# Tuning a minibinder against a quinoa cystatin domain

The surface this binder covers is a patch of strands with a charged rim, on a cystatin domain-containing protein from Chenopodium quinoa. The binder is a helical chain of 69 residues. Every structure here is a prediction, and every statement about binding is inferred from those predictions, with nothing measured.

Target sequence: MSSSAQQKNIPKGRIPVDPKDPKIQEVAPWAVAEYDKEQGKHLVYVRTLKAEREDMCGSTRYFIDLEASDDCKINKYYAQVLEIVCQTPTKKLEEFKQQGNAPIPVAN

Starting binder: KLFSEEQEKEYKRIIFNIAIRLRVKEELIENPGEDPENDFYFFIWTLNQLAKNFIRLRKLIRKAKEENQ

The two are predicted to dock like this:
């Protein structure tokens, strides 16, 4: 077992990840698609605004602020995804919720 | 009257998504990130999404024309 964090530069807690990192571009669209399967909507991933990760033994948790289109509107969402590194590959959508202002309801 | 109601909704969604991809592409050019390789990867990914939307649009239009013949 590795005993030196200095050689690995293993971070404590959450660390920032480039929103355009290839791993984020894998995970964020997956989260939108997974949520859309549950809701039966027409969500289309647009881009990631901010991403963080938390490394654990055998898994990585991602914290993602993203934009997705919902029909002809753009909404902001928060997604939390657990990826189990020791198993090929298993992602679990832990949380997905709309953030910020909800779309203004259309009268009637 | 080319499109049915459902086809018109799909047409609008496709056009909206094309417009969004073009805006995102423009913002990438004007606001580069910290890592040029990630910027390049995302740019290519965006172009691929655009291509998929143009293909979907062409298919939708062709289907609508066939249904009106």
């Amino acid at each position: 077992m590795s005993s030196s964090a200095q050689q690995k530069n293993i971070p404590k807690g959450r660390i920032p990840v480039d929103p355009k990192d290839p791993k984020i571009q894998e995970v964020a669209p997956w989260a939108v698609a997974e949520y859309d399967k549950e809701q039966g909507k027409h969500l289309v991933y647009v881009r990631t605004l901010k991403a963080e990760r938390e490394d654990m033994c055998g898994s990585t948790r991602y914290f993602i602020d993203l934009e997705a289109s919902d029909d002809c509107k753009i909404n902001k969402y928060y997604a939390q995804v657990l990826e189990i590194v020791c198993q090929t590959p298993t992602k679990k959508l832990e949380e997905f919720k709309q953030q910020g202002n909800a779309p203004i309801p259309v009268a009637n | 009257k080319l499109f049915s109601e459902e086809q018109e909704k799909e047409y609008k969604r496709i056009i909206f998504n094309i417009a969004i991809r073009l805006r995102v592409k423009e913002e990438l050019i004007e606001n580069p990130g910290e890592d040029p390789e990630n910027d390049f990867y995302f740019f290519i990914w965006t172009l691929n999404q655009l291509a998929k939307n143009f293909i979907r649009l062409r298919k939708l239009i062709r289907k609508a024309k066939e249904e009106n013949q």

The target's strands present V44, Y45, V46, R47, S69, K73 and I74. Its loops add D18, K20, H42, D71 and C72, and a helix supplies P22 and Q25. The binder's first helix lies against the strands and nearby loops, while its second reaches mainly the stretch from target D18 to Q25. Each variant is built on the best design so far, called the template, and compared with it.

## 1. V24→E/D39→W

Binder V24, in the first helix, only grazes target V46 and R47. Binder D39, in the second, forms a salt bridge with target K20. With both replaced, predicted binding is much weaker.

E24 gains a salt bridge with target R47, but W39 finds no steady partner, and binder R13 loses its bridge to target D71. The new charge pair apparently cannot make up for those lost. The starting design remains the template.

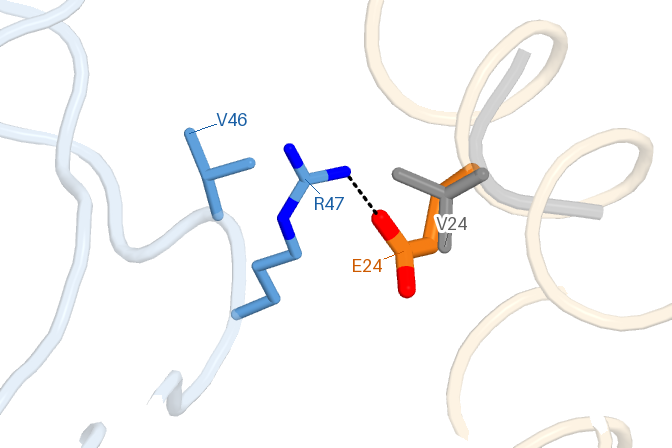
V24→E beside target V46 and R47, with the old side chain gray, the new one orange and target residues blue. In every panel, a dashed line is a polar contact in that particular model; the text follows the consensus of the predictions, so the two can differ.

## 2. R13→Y/N31→Q

In the first helix, binder R13 rests against target H42 and D71, pairing with the charge of D71. Binder N31, in a loop, brushes target K20. The model makes this variant far less likely to bind.

Y13 lies against target H42 and V44, and Q31 makes a backbone hydrogen bond to target K20. Binder N17 loses its hydrogen bond to target S69. A neutral ring cannot replace the salt bridge, which may explain the decline, although the changes are not separated. Neither is kept.

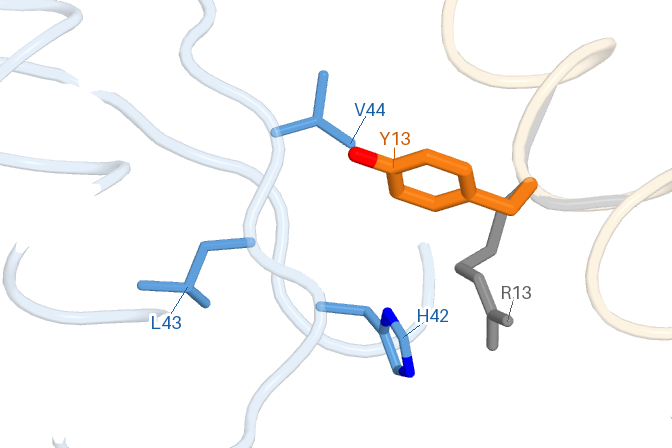
R13→Y near target H42, L43 and V44, with the old binder laid onto the new pose.

## 3. W45→F

Binder W45, in the second helix, packs against target Y45. Changing it to phenylalanine is expected to help.

F45 keeps that contact and also reaches target P29, while binder F42 now touches target R47. The smaller ring may let the helix settle more snugly while still offering an aromatic face to the tyrosine. This variant becomes the template.

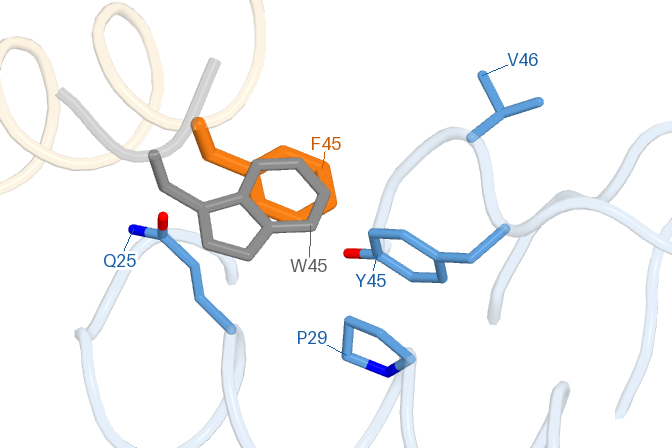
W45→F among target Q25, P29, Y45 and V46.

## 4. E27→R/F42→Q

Binder E27, in the first helix, makes a salt bridge with target R47. Binder F42, in the second, covers target K20, Q25 and R47. Predicted binding is sharply reduced.

The model cannot place this variant reliably, so its contacts are unknown. Arginine would bring a positive charge toward target R47, and glutamine would remove a broad nonpolar surface. Either could be responsible, and both are dropped.

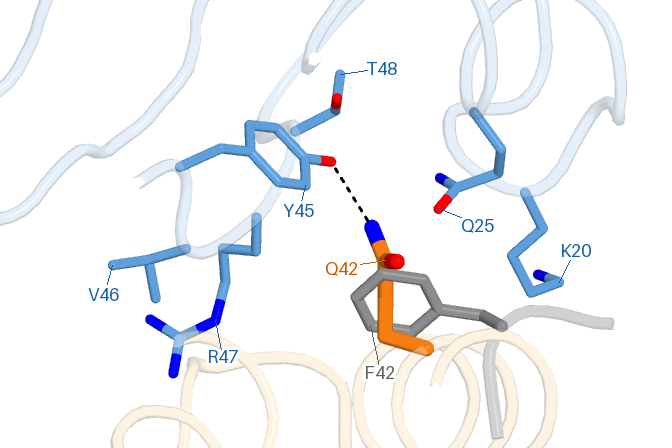
F42→Q with target K20, Q25, Y45, V46, R47 and T48.

## 5. A19→R

Binder A19 sits in the first helix and has no lasting contact with the target. With arginine there, predicted binding is essentially unchanged.

R19 finds no steady partner either, which probably explains why so much added bulk and charge matter so little. The template keeps A19.

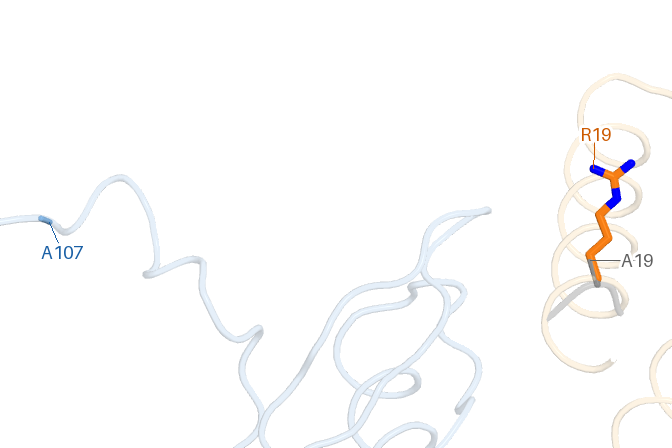
A19→R with target A107.

## 6. N17→G/V24→A

Both positions are in the binder's first helix. N17 touches target V44 and hydrogen-bonds to target S69, while V24 skims target V46 and R47. The pair is expected to hurt considerably.

Neither smaller residue holds a contact, and packing also loosens between binder I20 and target I74, and between binder F16 and target K73. Glycine gives up the hydrogen bond and tends to destabilize helices, so it is a plausible cause, though A24 may contribute. The template stands.

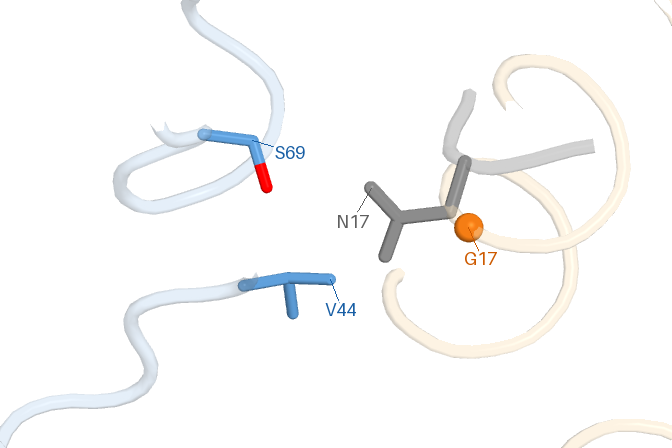
N17→G beside target V44 and S69.

## 7. K25→M/N48→R

Binder K25, in the first helix, and N48, in the second, make no consistent contact with the target. The variant is predicted to bind about as well as the template.

M25 and R48 likewise stay out of the interface. Binder N17 stops packing against target V44, apparently at little cost. Neither change is carried forward.

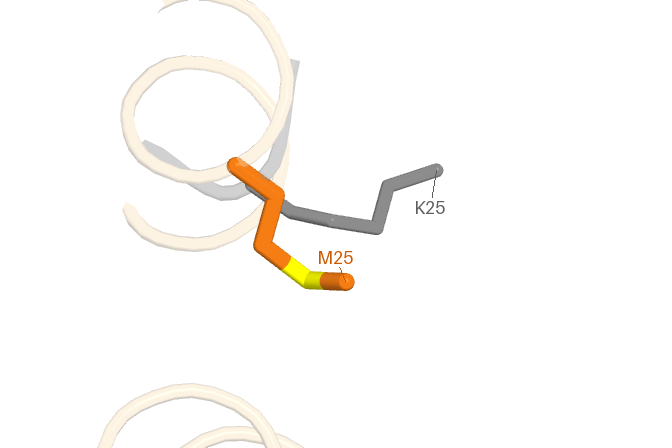
K25→M, with no target residue near enough to be drawn.

## 8. E27→Q/D39→Q

Binder E27 and D39 form salt bridges with target R47 and K20, respectively. Making both neutral leaves a variant predicted to bind far more weakly.

Q27 hardly reaches target R47, while Q39 still hydrogen-bonds to target K20. Glutamine is polar but lacks the negative charge these basic partners attract. The result suggests that at least one of the bridges matters, and the template retains both acids.

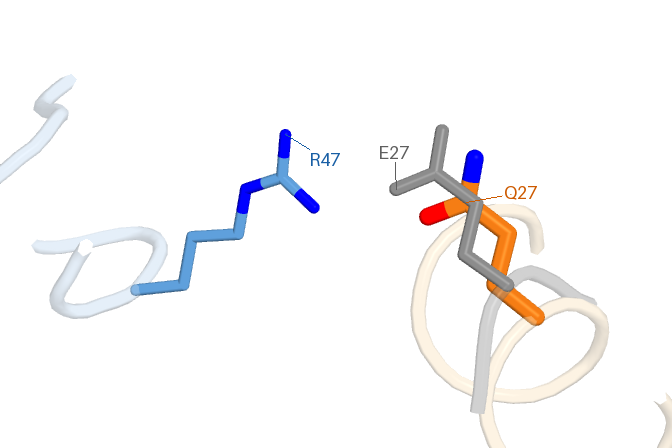
E27→Q next to target R47.

## 9. D35→M

Binder D35 lies in a loop and makes only slight contact with target D18. Methionine here is expected to hurt a great deal.

M35 has no stable target contact, and binder L28 no longer packs against target K20. These small differences do not explain so large an effect. One possibility is that a short polar side chain helps shape the loop leading into the second helix. The change is discarded.

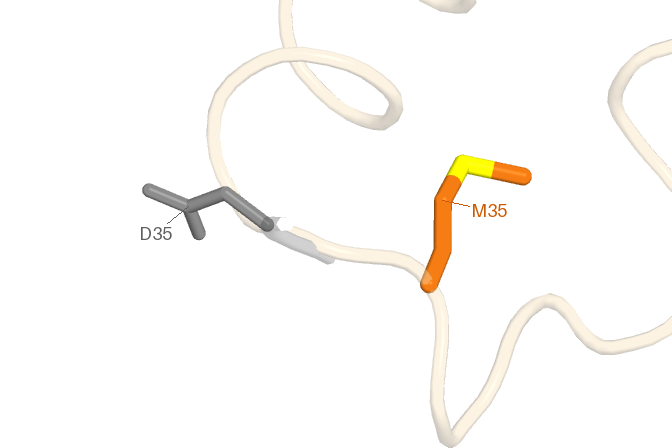
D35→M, with the old binder laid onto the new pose and no target residue close enough to draw.

## 10. I20→V/D35→S

Binder I20, in the first helix, sits against the hydrophobic pair V46 and I74 of the target. Binder D35 is again the loop residue grazing target D18. Predicted binding is improved.

V20 keeps the same partners and S35 still brushes target D18, so the contacts offer no clear explanation. Valine may fit more comfortably. Serine removes a negative charge near an acidic residue while staying small and polar, unlike methionine. Neither can be credited alone, and both enter the template.

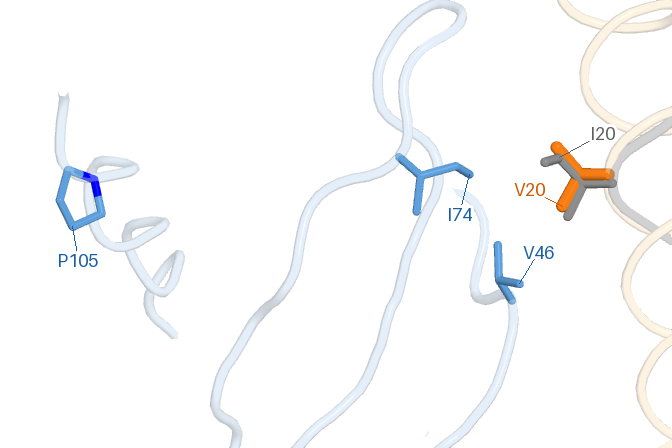
I20→V with target V46, I74 and P105.

## 11. F16→Y/N31→L

Binder F16, in the first helix, nestles against target S69, C72, K73 and I74. Binder N31 lightly touches target K20. By the model, this variant is much less likely to bind.

Y16 retains its partners and adds a hydrogen bond to the backbone of target I74, and L31 makes a backbone hydrogen bond to target K20. However, binder E34 now contacts target D18, bringing like charges together. That repulsion, or the cost of accommodating the hydroxyl, may outweigh the new bonds. The template is unchanged.

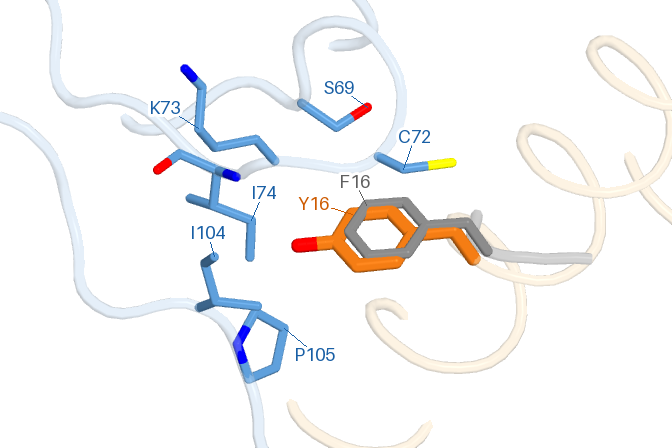
F16→Y among target S69, C72, K73 and I74.

## 12. N17→D/N38→A

Binder N17 contacts target V44 and hydrogen-bonds to target S69. Binder N38, in the second helix, hydrogen-bonds to target D18 and packs against both D18 and K20. Predicted binding is weaker.

D17 preserves the asparagine's contacts, but A38 touches only target K20. Losing the bond to D18 is a likely cost, though the new negative charge at binder position 17 could also matter. Both asparagines stay.

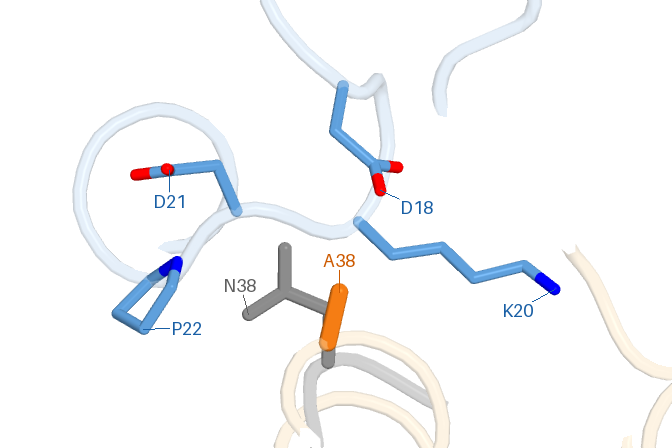
N38→A facing target D18, K20, D21 and P22.

## 13. N17→S/Y41→A

Binder N17 again starts with its contacts to target V44 and S69, and binder Y41, in the second helix, leans on target P22. Together these changes are expected to hurt badly.

S17 makes no dependable contact, and A41 only skims target P22 and Q25. Binder R13 also loses its packing against target H42 and D71. Serine may be too short to reach S69, and alanine offers little surface to the proline. The variant is set aside.

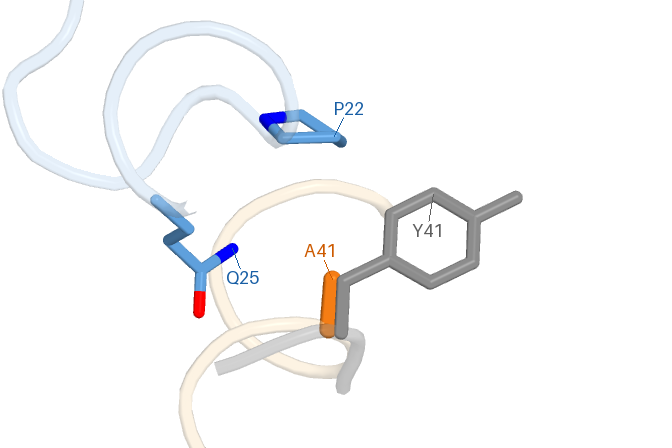
Y41→A beside target P22 and Q25.

## 14. R21→F/E37→K

Binder R21, in the first helix, hydrogen-bonds to the backbone of target Y45 and V46. Binder E37, in the second, has no regular target contact. This variant is predicted to bind more tightly.

F21 trades those bonds for packing against target V44 and V46, while K37 stays unengaged. Some packing is lost elsewhere, including that of binder F45 against target P29. Covering the valines with a nonpolar ring plausibly drives the gain, but the charge reversal could act indirectly. Both changes join the template.

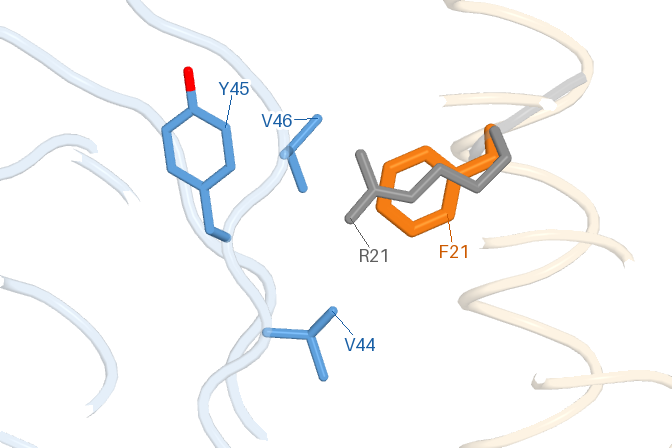
R21→F against target V44, Y45 and V46.

## 15. R13→L/L28→Y

Binder R13 holds its salt bridge to target D71 and touches target H42. Binder L28, in the first helix, rests on target K20. Predicted binding is greatly reduced.

L13 contacts only target C72, and binder F16 slips away from target S69. Y28 keeps the contact with target K20. As with tyrosine at position 13, the missing salt bridge is the natural suspect, though a second change again accompanies it. Neither is adopted.

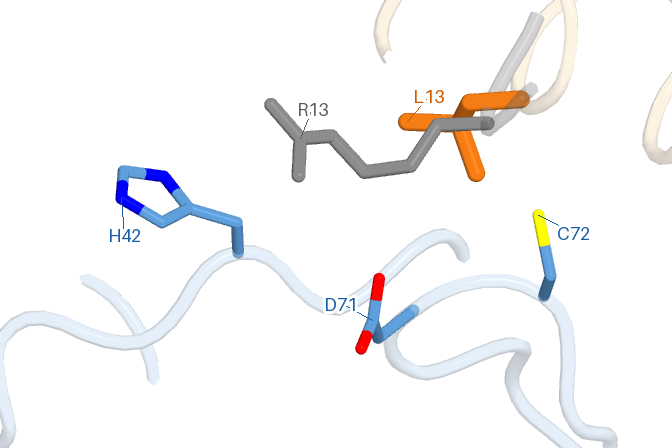
R13→L near target H42, D71 and C72.

## 16. N38→Y/Q49→R

In the second helix, binder N38 hydrogen-bonds to target D18 and touches target K20, while binder Q49 just reaches target V44. The variant is predicted to bind more weakly.

Y38 spreads over target D18, K20, D21 and P22, hydrogen-bonding to D21 instead of D18. R49 packs against target Y45 and bonds to its backbone. Binder F21, however, loses contact with target V46. The larger side chains may disturb a better fit, and the template stays as it is.

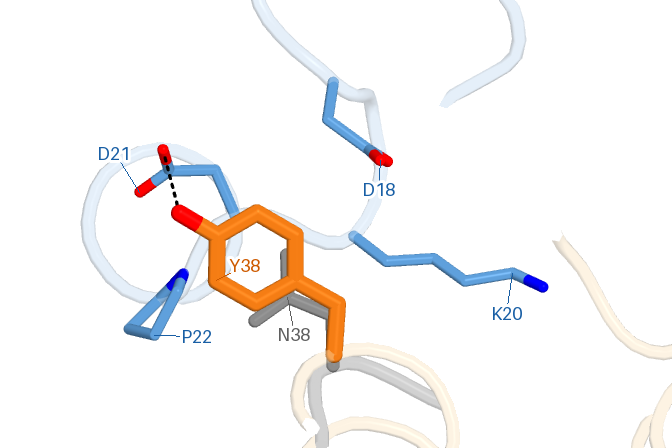
N38→Y with target D18, K20, D21 and P22.

## The final design

The best design is variant 14, which carries I20→V/R21→F/D35→S/E37→K/W45→F. Its modelled interface is confident, and its predicted binding is much stronger than that of the starting binder.

Final binder: KLFSEEQEKEYKRIIFNIAVFLRVKEELIENPGESPKNDFYFFIFTLNQLAKNFIRLRKLIRKAKEENQ

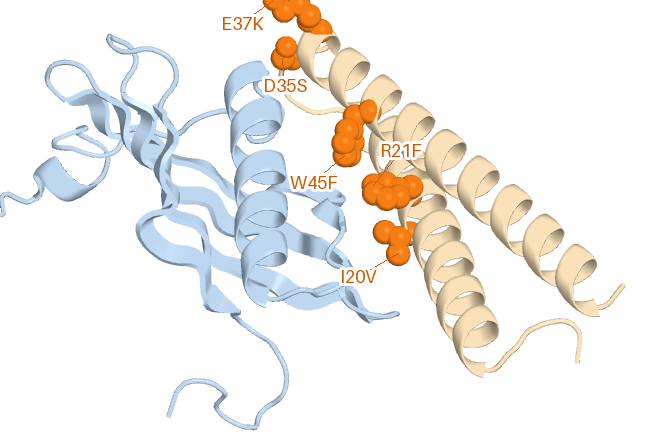
The final complex, with the target pale blue, the binder pale orange and side chains that differ from the start as orange spheres.

## What this target wants

The predictions favor nonpolar cover over the target's strands: binder F16 against C72, K73 and I74, V20 against V46 and I74, and F21 across V44 and V46. From the second helix, binder F42 spans target K20, Q25 and R47, and phenylalanine is preferred to tryptophan at position 45, against target Y45. Binder V24 and L28 add packing on target R47 and K20, respectively.

Around this center, the predictions favor matched charges: binder R13 with target D71, binder E27 with target R47, and binder D39 with target K20. Asparagines at binder positions 17 and 38 supply hydrogen bonds to target S69 and D18. Loop position 35 appears to suit a small polar residue, while the changes tried at 19, 25 and 48 make little difference.

The model argues against breaking the salt bridges, shortening binder N17, placing methionine at 35 or bringing another acid against target D18. Added contacts alone do not ensure stronger predicted binding. Most changes come in pairs, so the preferences at single positions remain inferences.